# Fitting a nanobody to an acidic face of acyl carrier protein

How do you grip a surface crowded with carboxylates? They are comfortable in water and costly to bury, and here they lie among exposed leucine, methionine and valine side chains, so a binder has two kinds of chemistry to satisfy. Our target is an acyl carrier protein from Actinomycetes. All the structures and binding effects that follow are computed, not measured.

The target: MSENTAVAVDTEELRSLVADALELPVEEVTDEAHFVDDLQVDSLMALEIVVNLEKKYGIKVAESDFKQVSTLLHVRALVDSKLK

The starting nanobody: EVQLVESGGGVVQPGRSLRLSCAASGFTISDYWMHWVRQAPGKGLEWIGNIKRDGDTNYNPSLKSLVTISRDDSTNTLYLQMNSLRAEDTAIYYCARRVIIRRGGRLVSAYDYWGKGTLVTVSS

The predicted pose of the binder on its target:
Amino acid sequence: MSENTAVAVDTEELRSLVADALELPVEEVTDEAHFVDDLQVDSLMALEIVVNLEKKYGIKVAESDFKQVSTLLHVRALVDSKLK
Amino acid sequence: EVQLVESGGGVVQPGRSLRLSCAASGFTISDYWMHWVRQAPGKGLEWIGNIKRDGDTNYNPSLKSLVTISRDDSTNTLYLQMNSLRAEDTAIYYCARRVIIRRGGRLVSAYDYWGKGTLVTVSS
Repeated sequence: MSENTAVAVDTEELRSLVADALELPVEEVTDEAHFVDDLQVDSLMALEIVVNLEKKYGIKVAESDFKQVSTLLHVRALVDSKLK
Repeated sequence: EVQLVESGGGVVQPGRSLRLSCAASGFTISDYWMHWVRQAPGKGLEWIGNIKRDGDTNYNPSLKSLVTISRDDSTNTLYLQMNSLRAEDTAIYYCARRVIIRRGGRLVSAYDYWGKGTLVTVSS
């Protein structure tokens, strides 16, 4: 059991999930858009994102984990780390 | 004027079911995403779920088997059905409306109206 298969999170699938959680067009959730500064994500919206991530990927994401992410690419890295 | 008024809260025994209502006025409820959110004593806000304009629903996975969101367009009312209530379900329950607004050159989403909330106390 030494084979550790990294799960490559599909960025476009993740983009659609985040956009849906935020009720935004997918094109507004760019790779570098800052959730707080650009998309005005508040703590309630952050919870919506977290809940949808947990649903999609079967992972557990603490609010403190999500506070350390600012963009879609940071979320991808977080999800990747939780799937290991 | 836009108003959201929750009702149906109260003191209930564990194991019972309760249906909360959110009467909307000043807008057509089916034109917006509508959300239920709760806040337990001493805790932050917890998202329960939403109902989209087309009637599709999304739920907090930790609550999915216990709650159902529905909407009655003829009475302009949003509902939250809660089953098998537990002490940890004690909270103030709010309904809220989300809208897309343009800010600068970008579209963002925001809660623009909230109800006053209705208190549910599950005696243990």

At the outset, the binder's framework covers target Leu44, Glu48 and Val51. Its CDR1 meets target Glu23, CDR2 reaches Asp20, and CDR3 stretches from Leu22 across to Gln40. Each step tests swaps on the current lead, initially this nanobody. Swapped residues are always the binder's, and their partners the target's.

## Ser109→Arg/Tyr111→Arg

The predicted outcome of Ser109→Arg/Tyr111→Arg is a loss of binding. In the lead's CDR3, Ser109 hydrogen-bonds to the target's Leu22 backbone, while Tyr111 rests on Leu44 and bonds to Glu48. The variant cannot be placed reliably, so disruption of these contacts is only an inference.

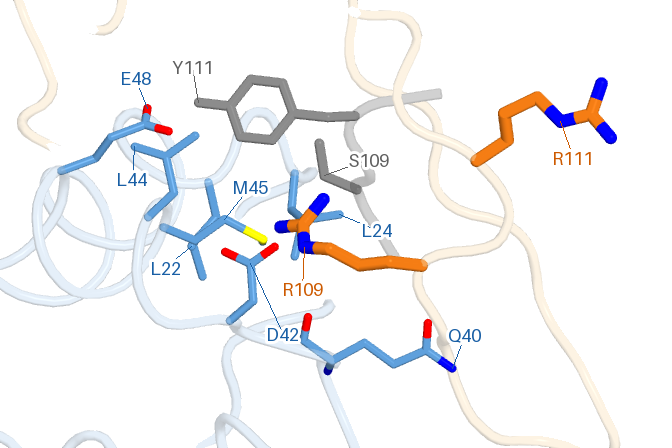
Ser109→Arg/Tyr111→Arg overlaid on the earlier pose near target Leu22, Leu44 and Glu48, with old side chains gray, new ones orange and target residues blue. These views use one predicted model apiece and draw its polar contacts as dashes; only those that persist from model to model count as bonds in the text.

## Ile100→Asn/Ser109→Gly

As a variant of the current lead, Ile100→Asn/Ser109→Gly is a weaker predicted binder. Ile100, in CDR3, only grazes target Glu23. Glycine removes the side chain with which Ser109 meets Leu22 and Leu24, which may matter, but the new binding geometry is uncertain.

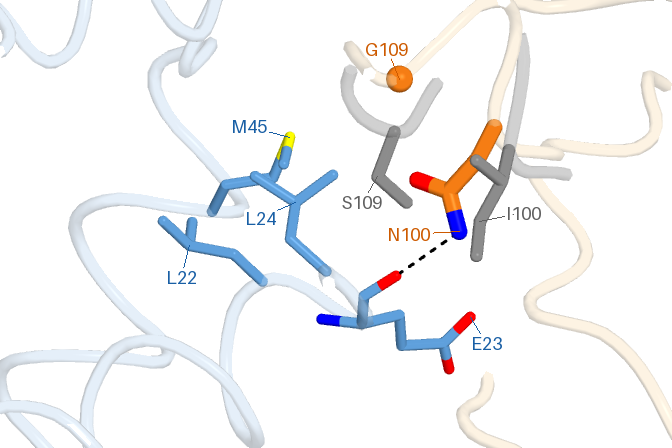
Ile100→Asn/Ser109→Gly beside target Leu22, Glu23 and Leu24.

## Ser109→Phe/Tyr111→Arg

For Ser109→Phe/Tyr111→Arg, the computed verdict is destabilizing for binding. A bulky ring replaces the hydroxyl beside target Leu22, and a charge replaces the ring on Leu44. Either could be costly, and no trustworthy pose emerges to say more.

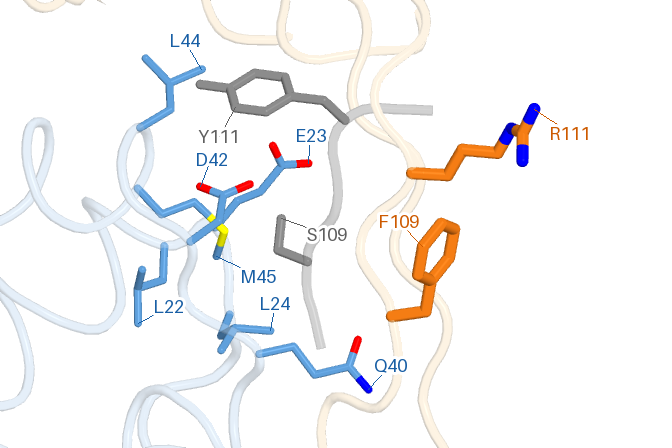
Ser109→Phe/Tyr111→Arg overlaid on the earlier pose near target Leu22, Leu24 and Leu44.

## Arg106→His/Ser109→Phe

Honestly, Arg106→His/Ser109→Phe looks like a setback in the prediction. Arg106, in CDR3, forms a salt bridge with target Glu28 and leans on Asp38. Shorter, mostly neutral histidine would struggle to keep that bridge, and position 109 again loses its hydroxyl. The variant's contacts remain unresolved.

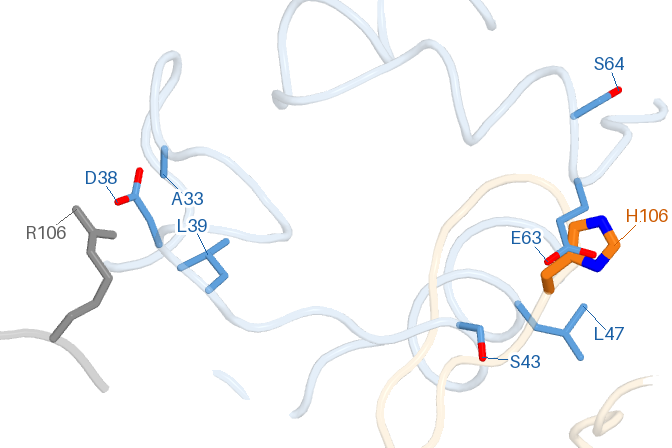
Arg106→His overlaid on the earlier pose, with target residues including Asp38 and Leu39.

## Arg98→Met/Ile100→Arg

Judged against the current lead, Arg98→Met/Ile100→Arg has a looser predicted hold. CDR3's Arg98 bonds to the target's Leu22 backbone and lies against Glu23 and Met45. Methionine cannot donate that bond, a plausible cost, but without a dependable pose we cannot tell what Arg100 does.

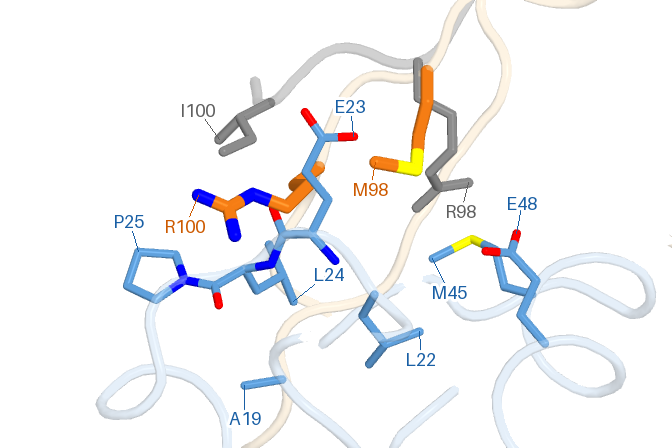
Arg98→Met/Ile100→Arg overlaid on the earlier pose near target Leu22, Glu23 and Met45.

## Lys52→His/Arg98→His

The model suggests that Lys52→His/Arg98→His leaves affinity lower than before. In the lead, CDR2's Lys52 pairs with target Asp20, and Arg98 holds the Leu22 backbone. No convincing arrangement is found for the histidines, though surrendering reach and positive charge probably suits this acidic surface poorly.

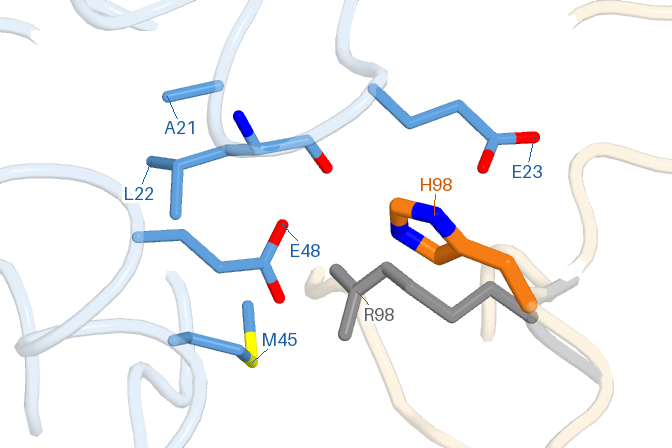
Arg98→His overlaid on the earlier pose near target Leu22, Glu23 and Glu48.

## Trp33→Arg/Ile100→Arg

The outcome of Trp33→Arg/Ile100→Arg is a predicted gain in binding, and this becomes the current lead. In CDR1, Trp33 simply rests on target Glu23. Arg33 keeps that contact, forms salt bridges with Asp20 and Glu23, and bonds to the Asp20 backbone. Arg100 turns a glancing touch into a hydrogen bond to the Glu23 backbone and settles against Leu24 and Pro25. Long, cationic donors seem to suit this patch, though we cannot divide the credit.

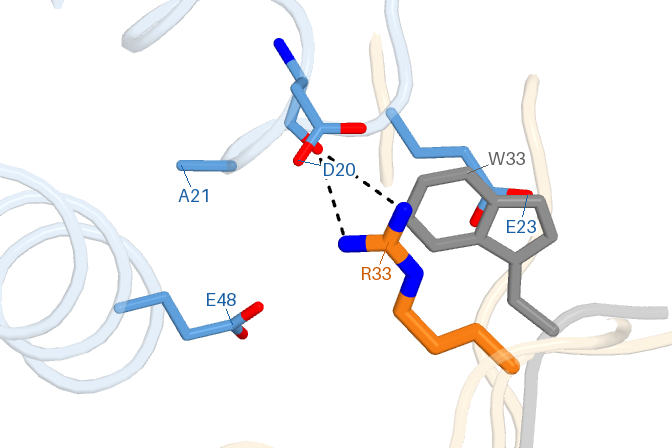
Trp33→Arg with target Asp20, Ala21, Glu23 and Glu48.

## Lys52→Val/Leu107→Asn

Compared with the new lead, Lys52→Val/Leu107→Asn is expected to be a weaker binder. In CDR3, Asn107 keeps leucine's contacts with target Pro25 and Glu28 and adds hydrogen bonds to Glu28. Valine, however, gives up the salt bridge to Asp20, which may outweigh them.

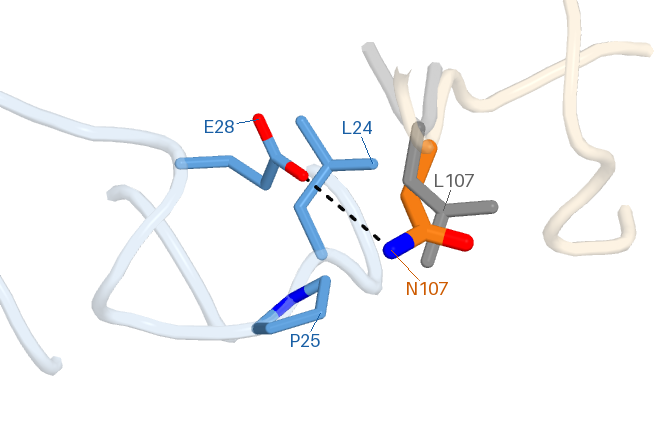
Leu107→Asn beside target Leu24, Pro25 and Glu28.

## Asn58→Asp/Asp112→Trp

The computed verdict on Asn58→Asp/Asp112→Trp is stabilizing for binding, and both swaps carry forward. In CDR2, Asp58 stays against target Val51, turns a hydrogen bond with Lys55 into a salt bridge, and bonds to Asn52. In CDR3, an aspartate with no steady partner becomes a tryptophan on target Leu44, which binder Tyr111 vacates. Local charge matching and nonpolar burial may both contribute.

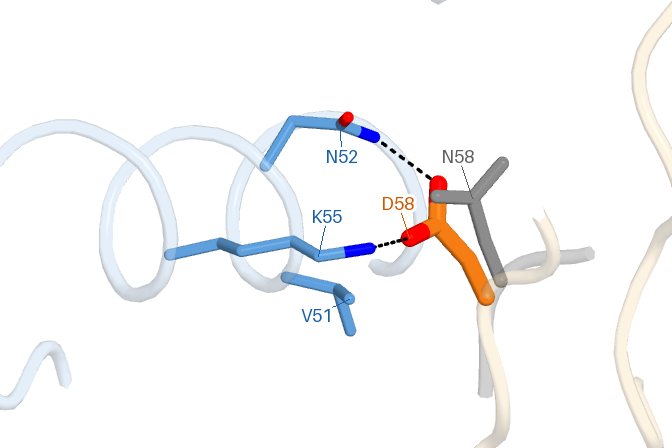
Asn58→Asp with target Val51, Asn52 and Lys55.

## Arg33→Val/Arg98→Tyr

Frankly, Arg33→Val/Arg98→Tyr looks like a move backward in the model. In the current lead, Arg33 bridges to target Asp20 and Glu48, and Arg98 to Glu23, Asp42 and Glu48. Val33 still touches Glu23 and Tyr98 finds the Gln40 backbone, but these neutral contacts apparently cannot replace the salt bridges.

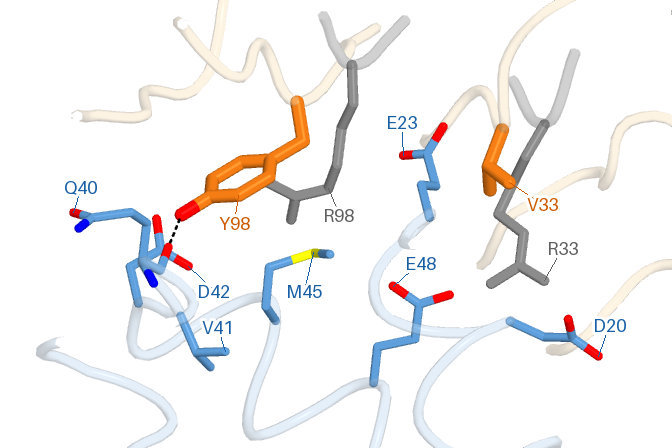
Arg33→Val/Arg98→Tyr among target Asp20, Glu23, Gln40, Asp42 and Glu48.

## Arg106→Trp/Val108→Leu

Against the current lead, the modelled hold of Arg106→Trp/Val108→Leu is looser. Tryptophan loses arginine's contacts with the target's Glu28 backbone and Asp38. Where Val108 nestles against Leu39 and Gln40, leucine merely brushes Gln40. Extra hydrophobic bulk seems to fit this stretch of CDR3 poorly.

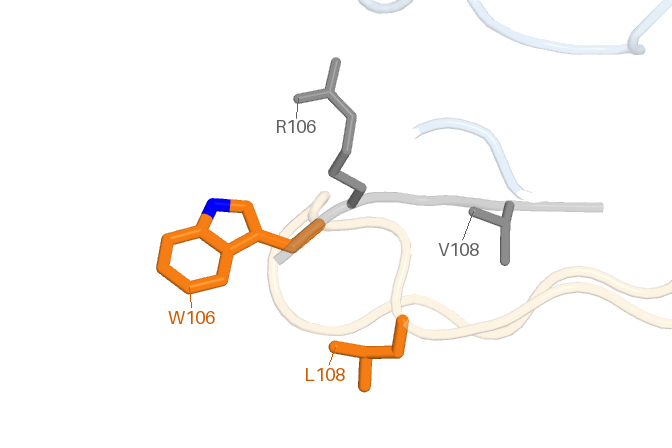
Arg106→Trp/Val108→Leu with the old binder overlaid on the new pose and no target residue near enough to draw.

## Arg33→Trp/Arg100→Ile

The model suggests that Arg33→Trp/Arg100→Ile leaves affinity far lower than before. The restored starting residues still lie against the target, but the salt bridges to Asp20 and Glu48 vanish, as do the bonds to the Asp20 and Glu23 backbones. This argues that the arginine pair's polar contacts matter beyond simply covering the surface.

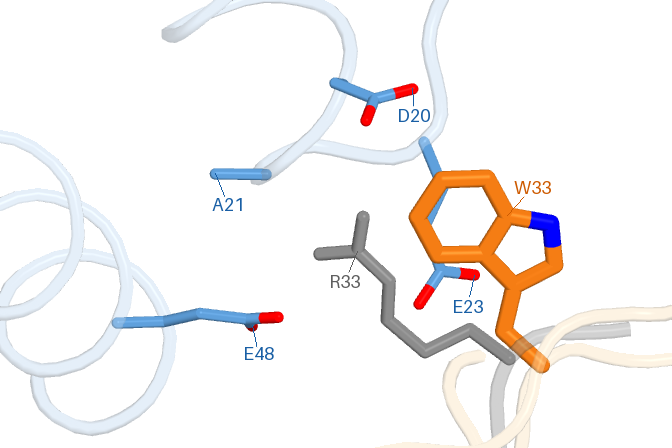
Arg33→Trp with target Asp20, Ala21, Glu23 and Glu48.

## Ser109→Arg/Ala110→Thr

Ser109→Arg/Ala110→Thr brings a predicted gain in binding and becomes the current lead. Arg109 abandons serine's bonds to the target's Leu22 and Glu23 backbone and only skims Gln40. But where Ala110 hardly reaches the target, Thr110 hydrogen-bonds to Gln40 through both backbone and side chain, and the backbone of binder Val108 joins in. This new network may explain why Ser109→Arg fares differently than in the first step, although neither swap is tested alone.

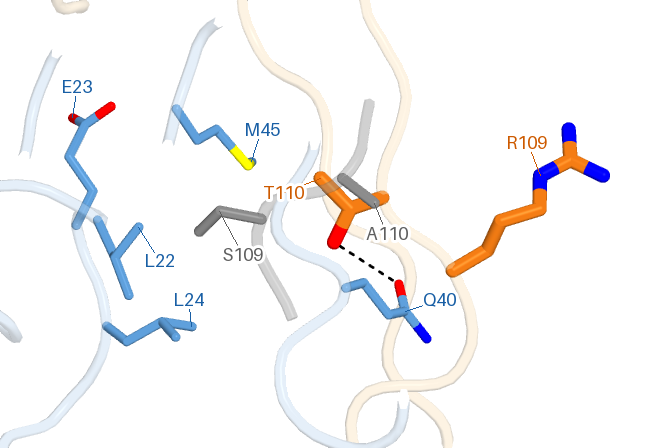
Ser109→Arg/Ala110→Thr near target Leu22, Glu23, Gln40 and Met45.

## Asn50→Ser/Leu107→Tyr

As a variant of that lead, Asn50→Ser/Leu107→Tyr is a weaker binder by computation. In CDR2, serine loses Asn50's hydrogen bond to target Glu48, perhaps for lack of reach. Tyrosine leaves Leu107's seat on Leu39 and Gln40 and makes only faint contact with Asp38. Either loss could be responsible.

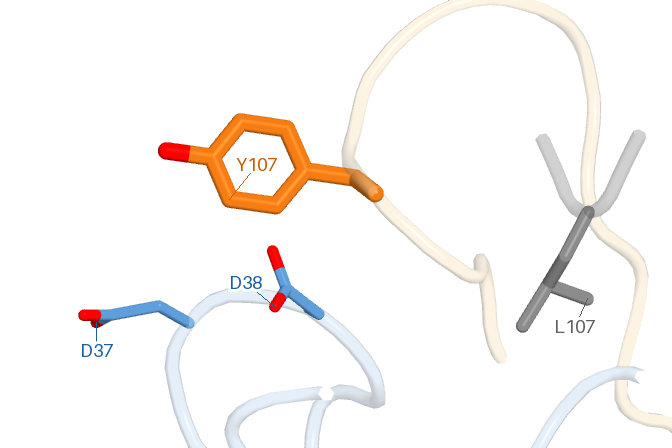
Leu107→Tyr near target Asp37 and Asp38, with the old binder overlaid on the new pose.

## Arg98→Leu/Arg109→Tyr

For Arg98→Leu/Arg109→Tyr, the predicted verdict is destabilizing for binding. Leu98 touches target Glu23 and Met45 but cannot keep arginine's salt bridges to Glu23 and Glu48. Position 109 scarcely meets Gln40 either way, so lost charge at 98 is the likelier cause.

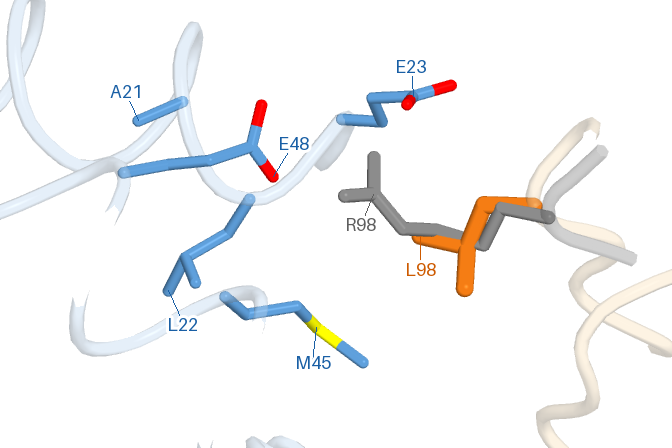
Arg98→Leu among target Glu23, Met45 and Glu48.

## Asn50→Val/Asp58→Gly

Honestly, Asn50→Val/Asp58→Gly looks like a large setback for predicted binding. Valine cannot make asparagine's hydrogen bond to target Glu48, and glycine forfeits Asp58's contacts with Val51, Asn52 and Lys55. Binder Arg33 and Arg100 also lose bonds to the target's Ala21 and Glu23 backbones, so the damage may spread beyond CDR2.

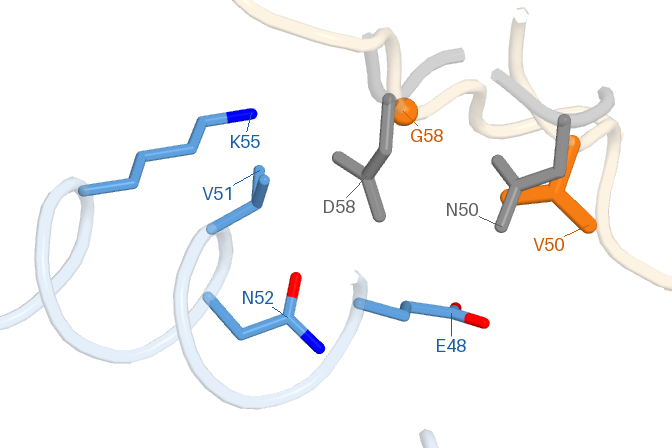
Asn50→Val/Asp58→Gly with target Glu48, Val51, Asn52 and Lys55.

## What this target asks of a binder

The best design overall carries Trp33→Arg/Asn58→Asp/Ile100→Arg/Ser109→Arg/Ala110→Thr/Asp112→Trp. It is predicted to bind far better than the start, and its interface is modelled with confidence.

Its sequence: EVQLVESGGGVVQPGRSLRLSCAASGFTISDYRMHWVRQAPGKGLEWIGNIKRDGDTDYNPSLKSLVTISRDDSTNTLYLQMNSLRAEDTAIYYCARRVRIRRGGRLVRTYWYWGKGTLVTVSS

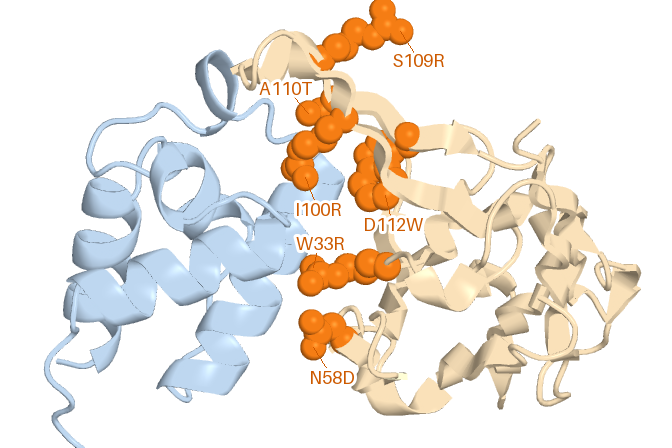
The whole final complex, with the target pale blue, the binder pale orange and side chains that differ from the start as orange spheres.

The predictions favor long, positive hydrogen-bond donors over the acidic patch: binder Arg33 and Arg98 among target Asp20, Glu23 and Glu48, and binder Arg100 on the Leu22 and Glu23 backbone. Charge matching is local, though. CDR2 does well with acidic Asp58 facing target Lys55 and polar Asn50 facing Glu48.

At target Gln40, the models favor binder Thr110 for hydrogen bonding, with aliphatic Leu107 and Val108 alongside. The nonpolar patch takes aromatic cover, with binder Trp112 and Trp114 on target Leu44, and binder Trp47 on target Leu47 and Val51.

The predictions discourage neutralizing the binder's arginines at 33, 98 and 100, stripping polar groups from CDR2, and adding hydrophobic bulk at 106 to 108. Every step changes two residues, so these preferences are firmer for the pairs than for any single position.